# Side-chain swaps in a nanobody against a RelE/ParE family toxin

A lone tryptophan marked the binding site, on a strand beside a patch of helical surface. It belonged to the target, a type II toxin-antitoxin system RelE/ParE family toxin from Actinomycetes, and the binder was a nanobody of 126 residues.

Target sequence: MTYEIVWSDGAIDHLAALNERHPEAAALITAGVYDLAANPRPANASRLGGSDVYRLLLGYYRVLYEVQDKTVTVDVLSVGRSDRAR

Starting nanobody: EVQLVESGGGLVQPGGSLRLSCAASGRSSRFALMAWYRQAPGKGRELVAGIVLFVIKEYADSVKGRFTISRDNAKNTLYLQMNSLRPEDTAVYYCAAGVVVAVPPDIYGEDNLDYWGQGTLVTVSS

Computed backbone of the complex, before any changes:
């Protein structure tokens, strides 16, 4: 089963800003989000609270996204730096 | 509600250059998937170049090394820089966009591009 990936306007704006300063980070994030199509709940993601929103950790960055199993869709909500990897 | 408006077409001599622009406007006018298609007289539409976000780019073999796709998120604008133009590049060029990123091989297929501009004519002739 392959999920479709939908990027919100805000997430696209976040990635655009990152791409101007750190294009290698933008590429890492793009690839990591693409991998969610095959596996929307990977080991480097954690569920936030009791919701369908997840946080994907990619080095010093995180992606907030929502999994919609009914429509087989991943909605990318935001891209940013994580506070700390640990 | 979404509008894509192409500009920058015109008459140019072989070997010349043109830069096409496509301004996106309307509600939810950010797109993960954007592409340029072209249609020569008497022929079907063909993909020229596509871009996913700002990173993944694809080009038709006939334009590789001569054309460059890019986008400016602040201006919400897609570009096609066309260098070393040939008479065979004569066509109407269309900007297209989609919200959903499909899996390969048909990422930039017409079925995945929900929004289309009106086209801008490029004529390459002495």
């Amino acid at each position: 089963m392959t999920y479709e990936i939908v990027w919100s306007d805000g997430a696209i704006d976040h990635l655009a800003a990152l791409n101007e300063r750190h294009p290698e980070a933008a590429a890492l994030i793009t690839a990591g989000v693409y991998d969610l199509a095959a596996n929307p709940r990977p080991a480097n993601a954690s569920r936030l609270g009791g919701s369908d929103v997840y946080r994907l950790l990619l080095g010093y960055y995180r992606v907030l996204y929502e999994v919609q199993d009914k429509t087989v869709t991943v909605d990318v909500l935001s891209v940013g730096r994580s506070d700390r990897a640990r | 509600e979404v509008q894509l408006v192409e500009s920058g077409g015109g008459l140019v001599q072989p070997g010349g250059s043109l830069r096409l622009s496509c301004a996106a406007s309307g509600r939810s006018s950010r797109f993960a998937l954007m592409a340029w298609y072209r249609q020569a007289p008497g022929k079907g539409r063909e993909l020229v170049a596509g871009i996913v976000l700002f990173v993944i780019k694809e080009y038709a073999d006939s334009v590789k090394g001569r054309f460059t796709i890019s986008r400016d998120n602040a201006k919400n604008t897609l570009y096609l820089q066309m260098n070393s133009l040939r008479p065979e590049d004569t066509a109407v060029y269309y900007c297209a966009a989609g919200v959903v990123v499909a899996v390969p091989p048909d990422i930039y297929g017409e079925d995945n591009l929900d929004y289309w501009g009106q086209g801008t004519l490029v004529t390459v002739s002495s």

All structures were predicted, and every binding outcome was inferred from them rather than measured. Residues are numbered sequentially along each chain, not by an antibody scheme. Each mutant was made from, and compared with, the best nanobody so far, here called the working design.

## R30K, L53G, V55G and V101I

The takeaway for R30K, L53G, V55G and V101I was that predicted binding deteriorated. In CDR2, L53 had rested against the target's W7, L15 and T30, and V55 against its A27. The mutant had no reliable pose. Glycine would remove both nonpolar side chains, a plausible cost, although no single swap could be blamed.

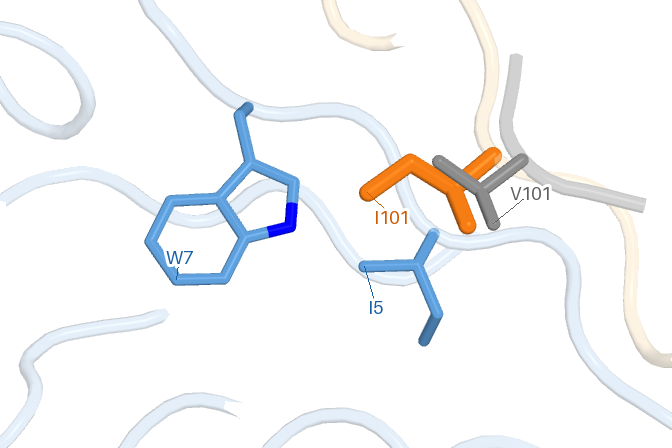
V101I by target I5 and W7, with the mutant laid onto the earlier pose, the old side chain gray, the new one orange and target residues blue. Here and below, any dashes link polar atoms that lie close in one sampled model; the discussion ignores those that don't recur across predictions.

## F54Y

After F54Y, the binder was predicted to hold the target more loosely than the working design did. The CDR2 phenylalanine had covered I12, L15 and A16 on a target helix, whereas the mutant could not be placed with confidence. Tyrosine's hydroxyl may have been poorly accommodated on this nonpolar patch.

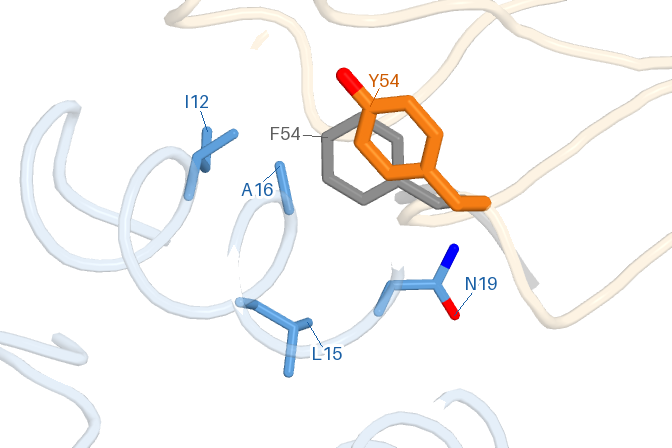
F54Y with target I12, L15, A16 and N19.

## F31M and F54G

Were F31M and F54G adopted, the target would be expected to be held more weakly. Binder F31 had only grazed the target's I12, while F54 lay against the helix. Losing the latter ring seemed the likelier cause, but the swaps came together and gave no dependable complex.

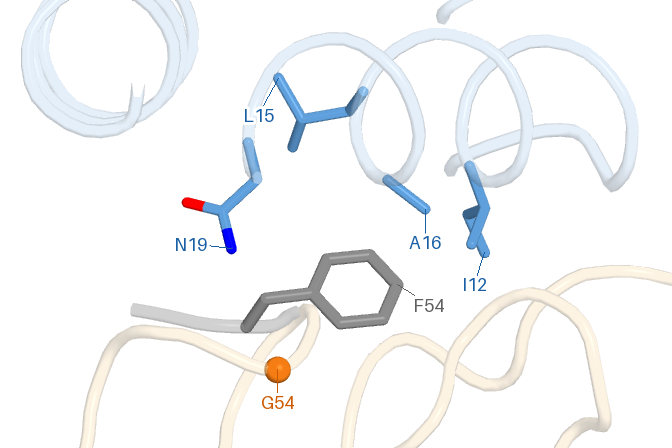
F54G by target I12, L15, A16 and N19, with the mutant laid onto the earlier pose.

## L53Y and V100I

In the presence of L53Y and V100I, modelled binding appeared diminished. Both swaps enlarged side chains already in contact, one at the target's W7 and the other at its E4. Crowding at either site could explain why no clear pose emerged.

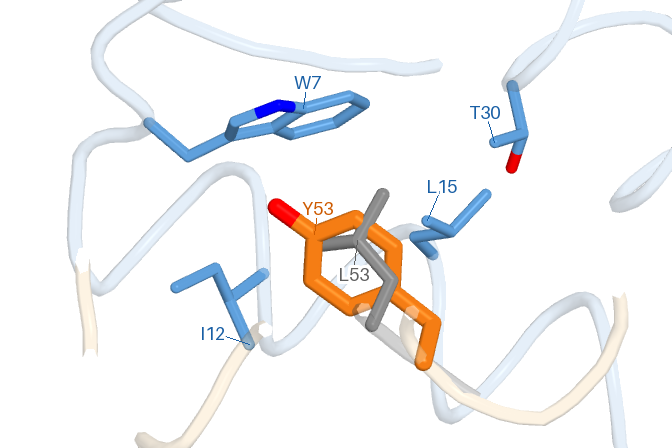
L53Y with target W7, I12, L15 and T30.

## S28A, V55A, I56G and V100A

The predicted effect of S28A, V55A, I56G and V100A on binding was detrimental. Binder V55 and V100 had met the target's A27 and E4, while S28 and I56 had brushed its D9 and T30. The mutant's position was uncertain, perhaps because trimming all these side chains removed too much contact surface.

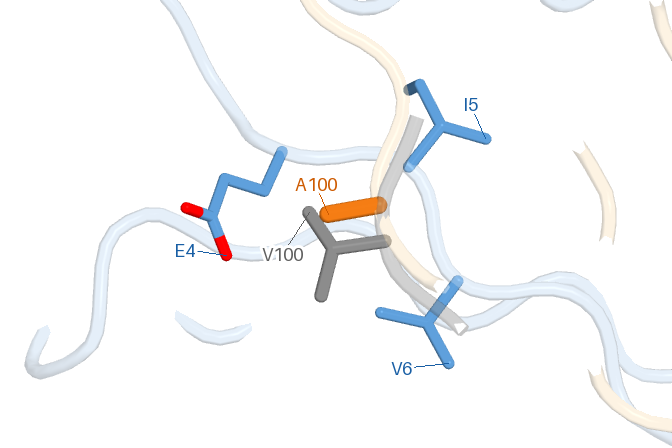
V100A with target E4, I5 and V6.

## R30H

With R30H, computed affinity was lowered relative to the working design. The CDR1 arginine had lain along the target's D9 and I12 and formed a salt bridge with its D13. Histidine, shorter and mostly uncharged, probably served this acidic patch less well, and no convincing pose was found.

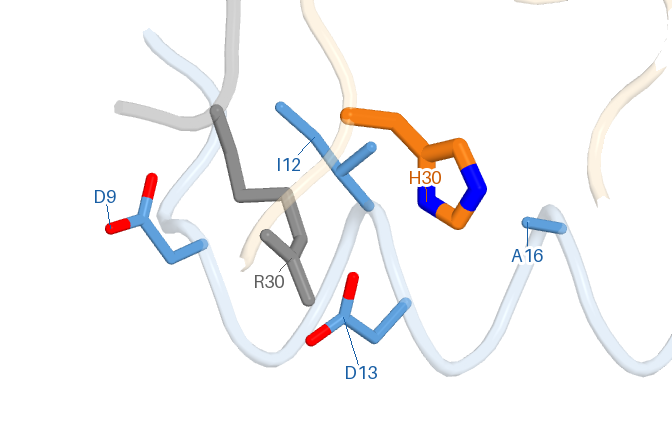
R30H with target D9, I12, D13 and A16.

## L53D

For L53D, the prediction was that binding deteriorated. The leucine's contacts with target W7, L15 and T30 gave way to an unresolved interface. Burying a carboxylate in these largely nonpolar surroundings would probably cost more in lost hydration than it returned.

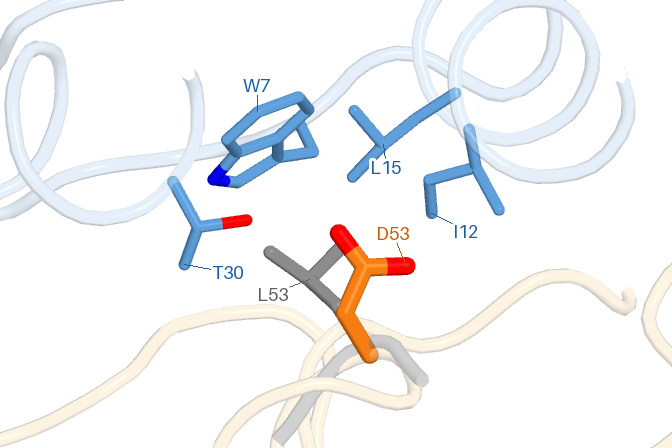
L53D by target W7, I12, L15 and T30, with the mutant laid onto the earlier pose.

## R30N

After R30N, the binder's modelled grip was looser than that of the working design. Neutral asparagine could not replace the salt bridge to target D13, and the mutant lacked a trustworthy pose. As with histidine, the result suggested a need for reach and positive charge.

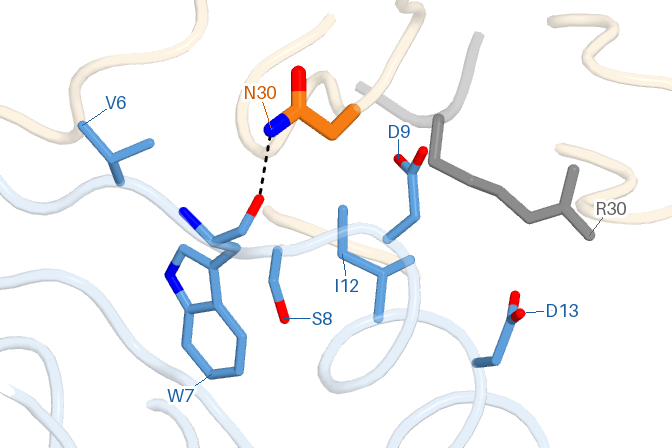
R30N with target V6, W7, S8, D9, I12 and D13.

## R30K, F31L, V99M and V101L

Adopting R30K, F31L, V99M and V101L was predicted to leave the target more weakly held. Binder V101 had shared a backbone hydrogen bond with the target's I5, and V99 had skimmed its I5 and V6. Replacing strand-favoring valines may have disturbed that pairing, but with no settled pose the cause remained open. The starting nanobody was still the working design.

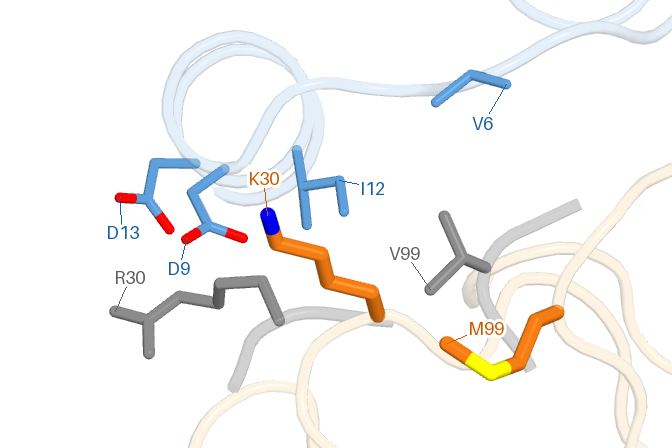
R30K and V99M with target V6, D9, I12 and D13.

## R30K and Y108F

In the presence of R30K and Y108F, predicted binding appeared enhanced. Lysine kept the salt bridge to target D13, lying against D9 and D13 where arginine had lain against D9 and I12. Binder position 108 made no lasting contact before or after, while V103 gained one with target Y34. Neither swap could be credited alone, and both entered the working design.

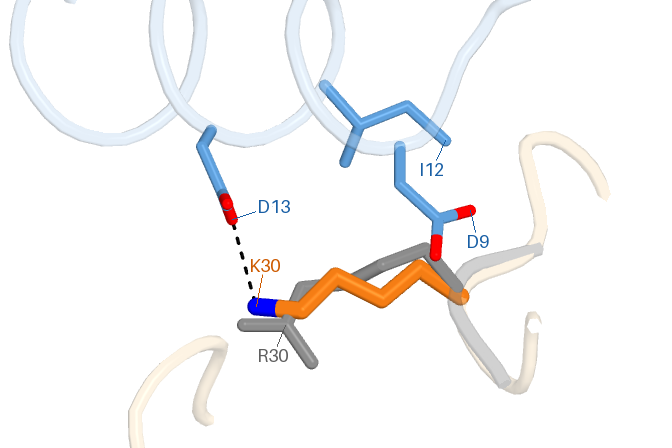
R30K with target D9, I12 and D13.

## V100L

The effect of V100L on computed binding was strongly detrimental. Valine had sat against E4 on the target's strand, and with leucine the complex could no longer be modelled reliably. Valine's compact, beta-branched shape may have suited this spot, consistent with the poorer mutants that included isoleucine or alanine here.

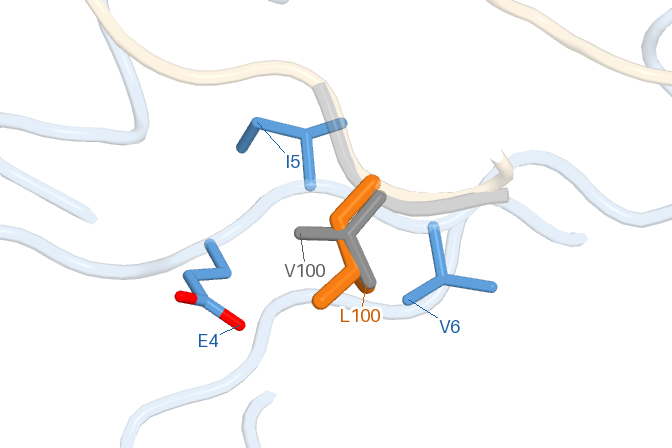
V100L with target E4, I5 and V6.

## I107P

With I107P, predicted affinity was neither appreciably raised nor lowered. Neither residue at this CDR3 position touched the target consistently, and a contact with target Y34 passed from binder V103 to V101. The swap was not carried forward.

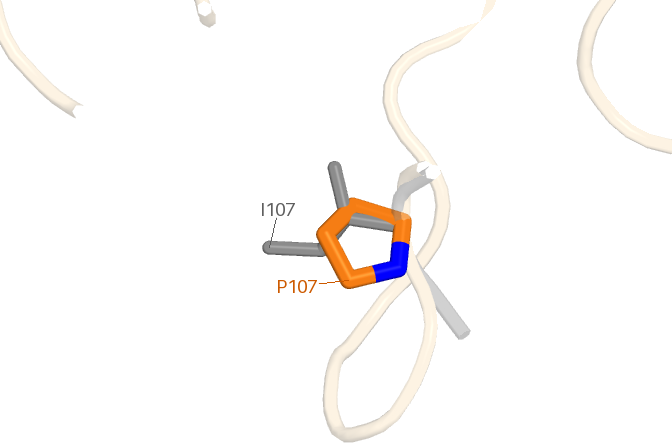
I107P, with no target residue near enough to be drawn.

## V101I, A102R, P104A and D106G

The takeaway for V101I, A102R, P104A and D106G was that predicted binding improved. Binder I101 kept the backbone hydrogen bond to target I5 and now also nestled against that residue. Where A102 had grazed target Y34, R102 formed a salt bridge with target E4, pairing opposite charges. P104A gave up a contact with Y34, and binder position 106 remained without a steady partner.

Elsewhere, binder L53, V100 and V103 gained contacts with target I12, V6 and A37, respectively. Binder A32 lost its contact with target W7, and K30 lost its packing against target D13 while keeping the salt bridge. The new interactions along the strand plausibly outweighed these losses, although no swap was isolated. All four joined the working design.

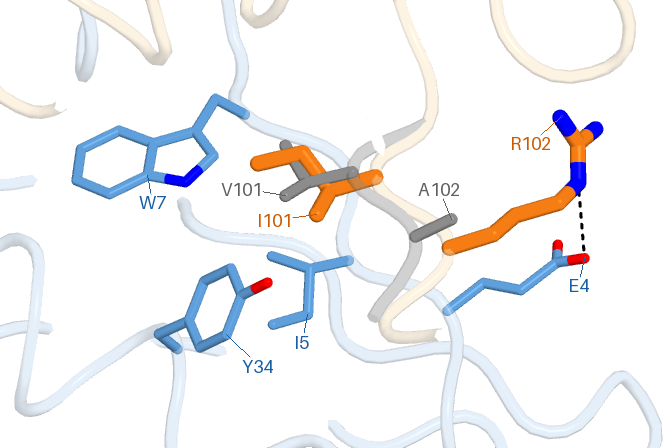
V101I and A102R with target E4, I5, W7 and Y34.

## K30R and I101Y

After K30R and I101Y, the binder was expected to hold the target more loosely. Arginine reproduced lysine's contacts with target D9, I12 and D13, and tyrosine reproduced isoleucine's with target I5. Binder I107 lost a contact it had by then acquired with target Y34, but the contacts offered no clear explanation. Neither swap was kept.

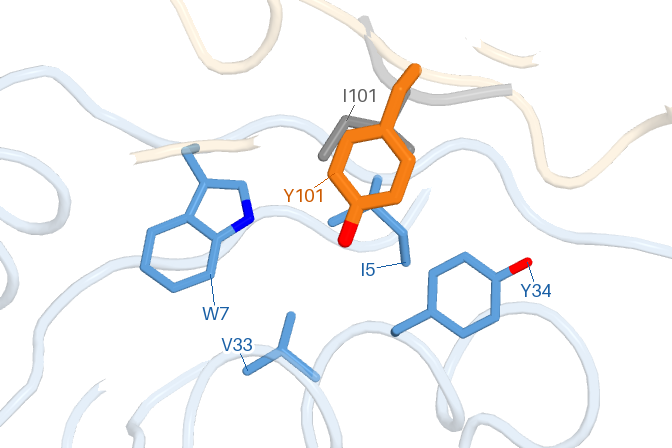
I101Y with target I5, W7, V33 and Y34.

## L53W

Were L53W adopted, the target would be held far more weakly, according to the prediction. Leucine had fitted among the target's W7, I12, L15 and T30, whereas tryptophan yielded no credible pose. Its indole was probably too bulky, suggesting that size mattered here as well as nonpolar character. Leucine stayed.

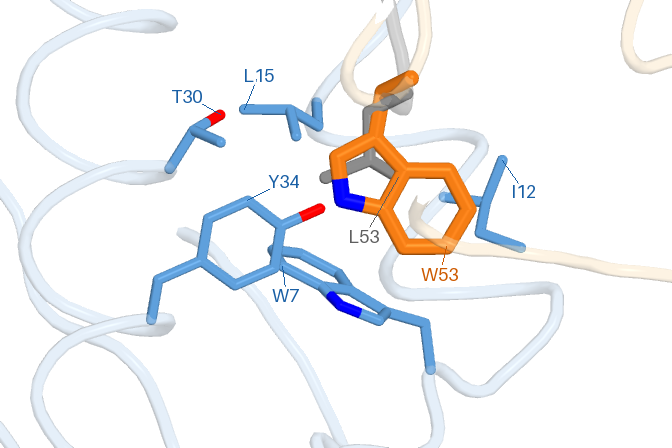
L53W with target W7, I12, L15, T30 and Y34.

## I107P in the altered CDR3

In the presence of I107P, modelled binding now appeared greatly enhanced. Isoleucine had leaned on target Y34 and proline scarcely reached it, so the contacts did not explain the gain. Proline may have stiffened the altered loop in a suitable shape, an advantage it did not show before the neighboring swaps. It entered the working design.

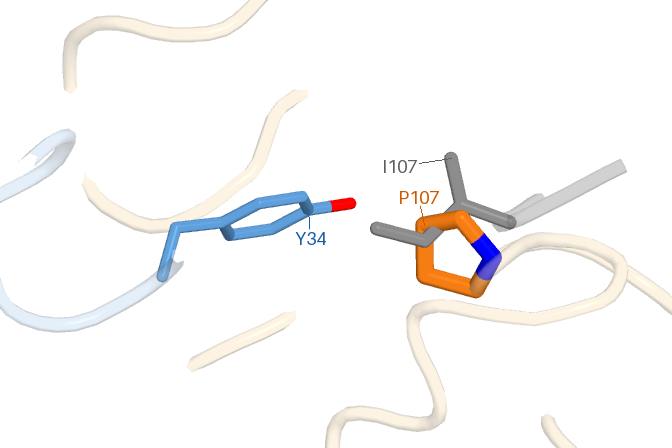
I107P with target Y34.

## S28T and G98S

The predicted effect of S28T and G98S on binding was about neutral. Threonine, like serine, only brushed target D9, and binder position 98 had no stable contact in either form. The working design was left unchanged.

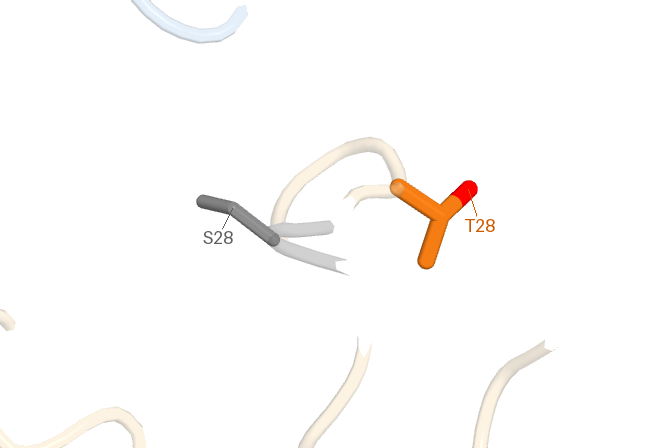
S28T, with the old binder laid onto the new pose and no target residue near enough to be drawn.

## The final design and the target's preferences

The best design carried R30K, V101I, A102R, P104A, D106G, I107P and Y108F. It was predicted to bind far better than the starting nanobody, through a confidently modelled interface.

Final nanobody: EVQLVESGGGLVQPGGSLRLSCAASGRSSKFALMAWYRQAPGKGRELVAGIVLFVIKEYADSVKGRFTISRDNAKNTLYLQMNSLRPEDTAVYYCAAGVVIRVAPGPFGEDNLDYWGQGTLVTVSS

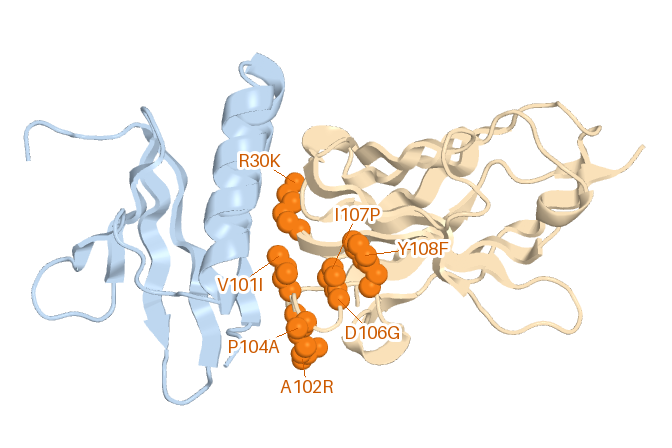
The final complex, with the target pale blue, the binder pale orange and side chains that differ from the start as orange spheres.

The predictions favored a nonpolar core flanked by positive charges. In CDR2, that meant leucine at 53 against the target's W7, I12 and L15, and phenylalanine at 54 against its I12, L15 and A16. The binder's aliphatic V52, V55 and I56 covered the target helix bearing A26, A27, T30 and Y34. At the edges, the long cationic K30 and R102 paired with target D13 and E4, and framework N73 added a hydrogen bond to D13.

In CDR3, the predictions favored valine at 100, isoleucine at 101 with its backbone bonded to target I5, and valine at 103 against target Y34 and A37. Proline at 107 helped only in the altered loop. They disfavored an acidic or bulky aromatic residue at 53, tyrosine at 54, shorter neutral residues at 30 and leucine at 100, as well as combinations that cut the contacting side chains of CDR2 back to glycine or alanine.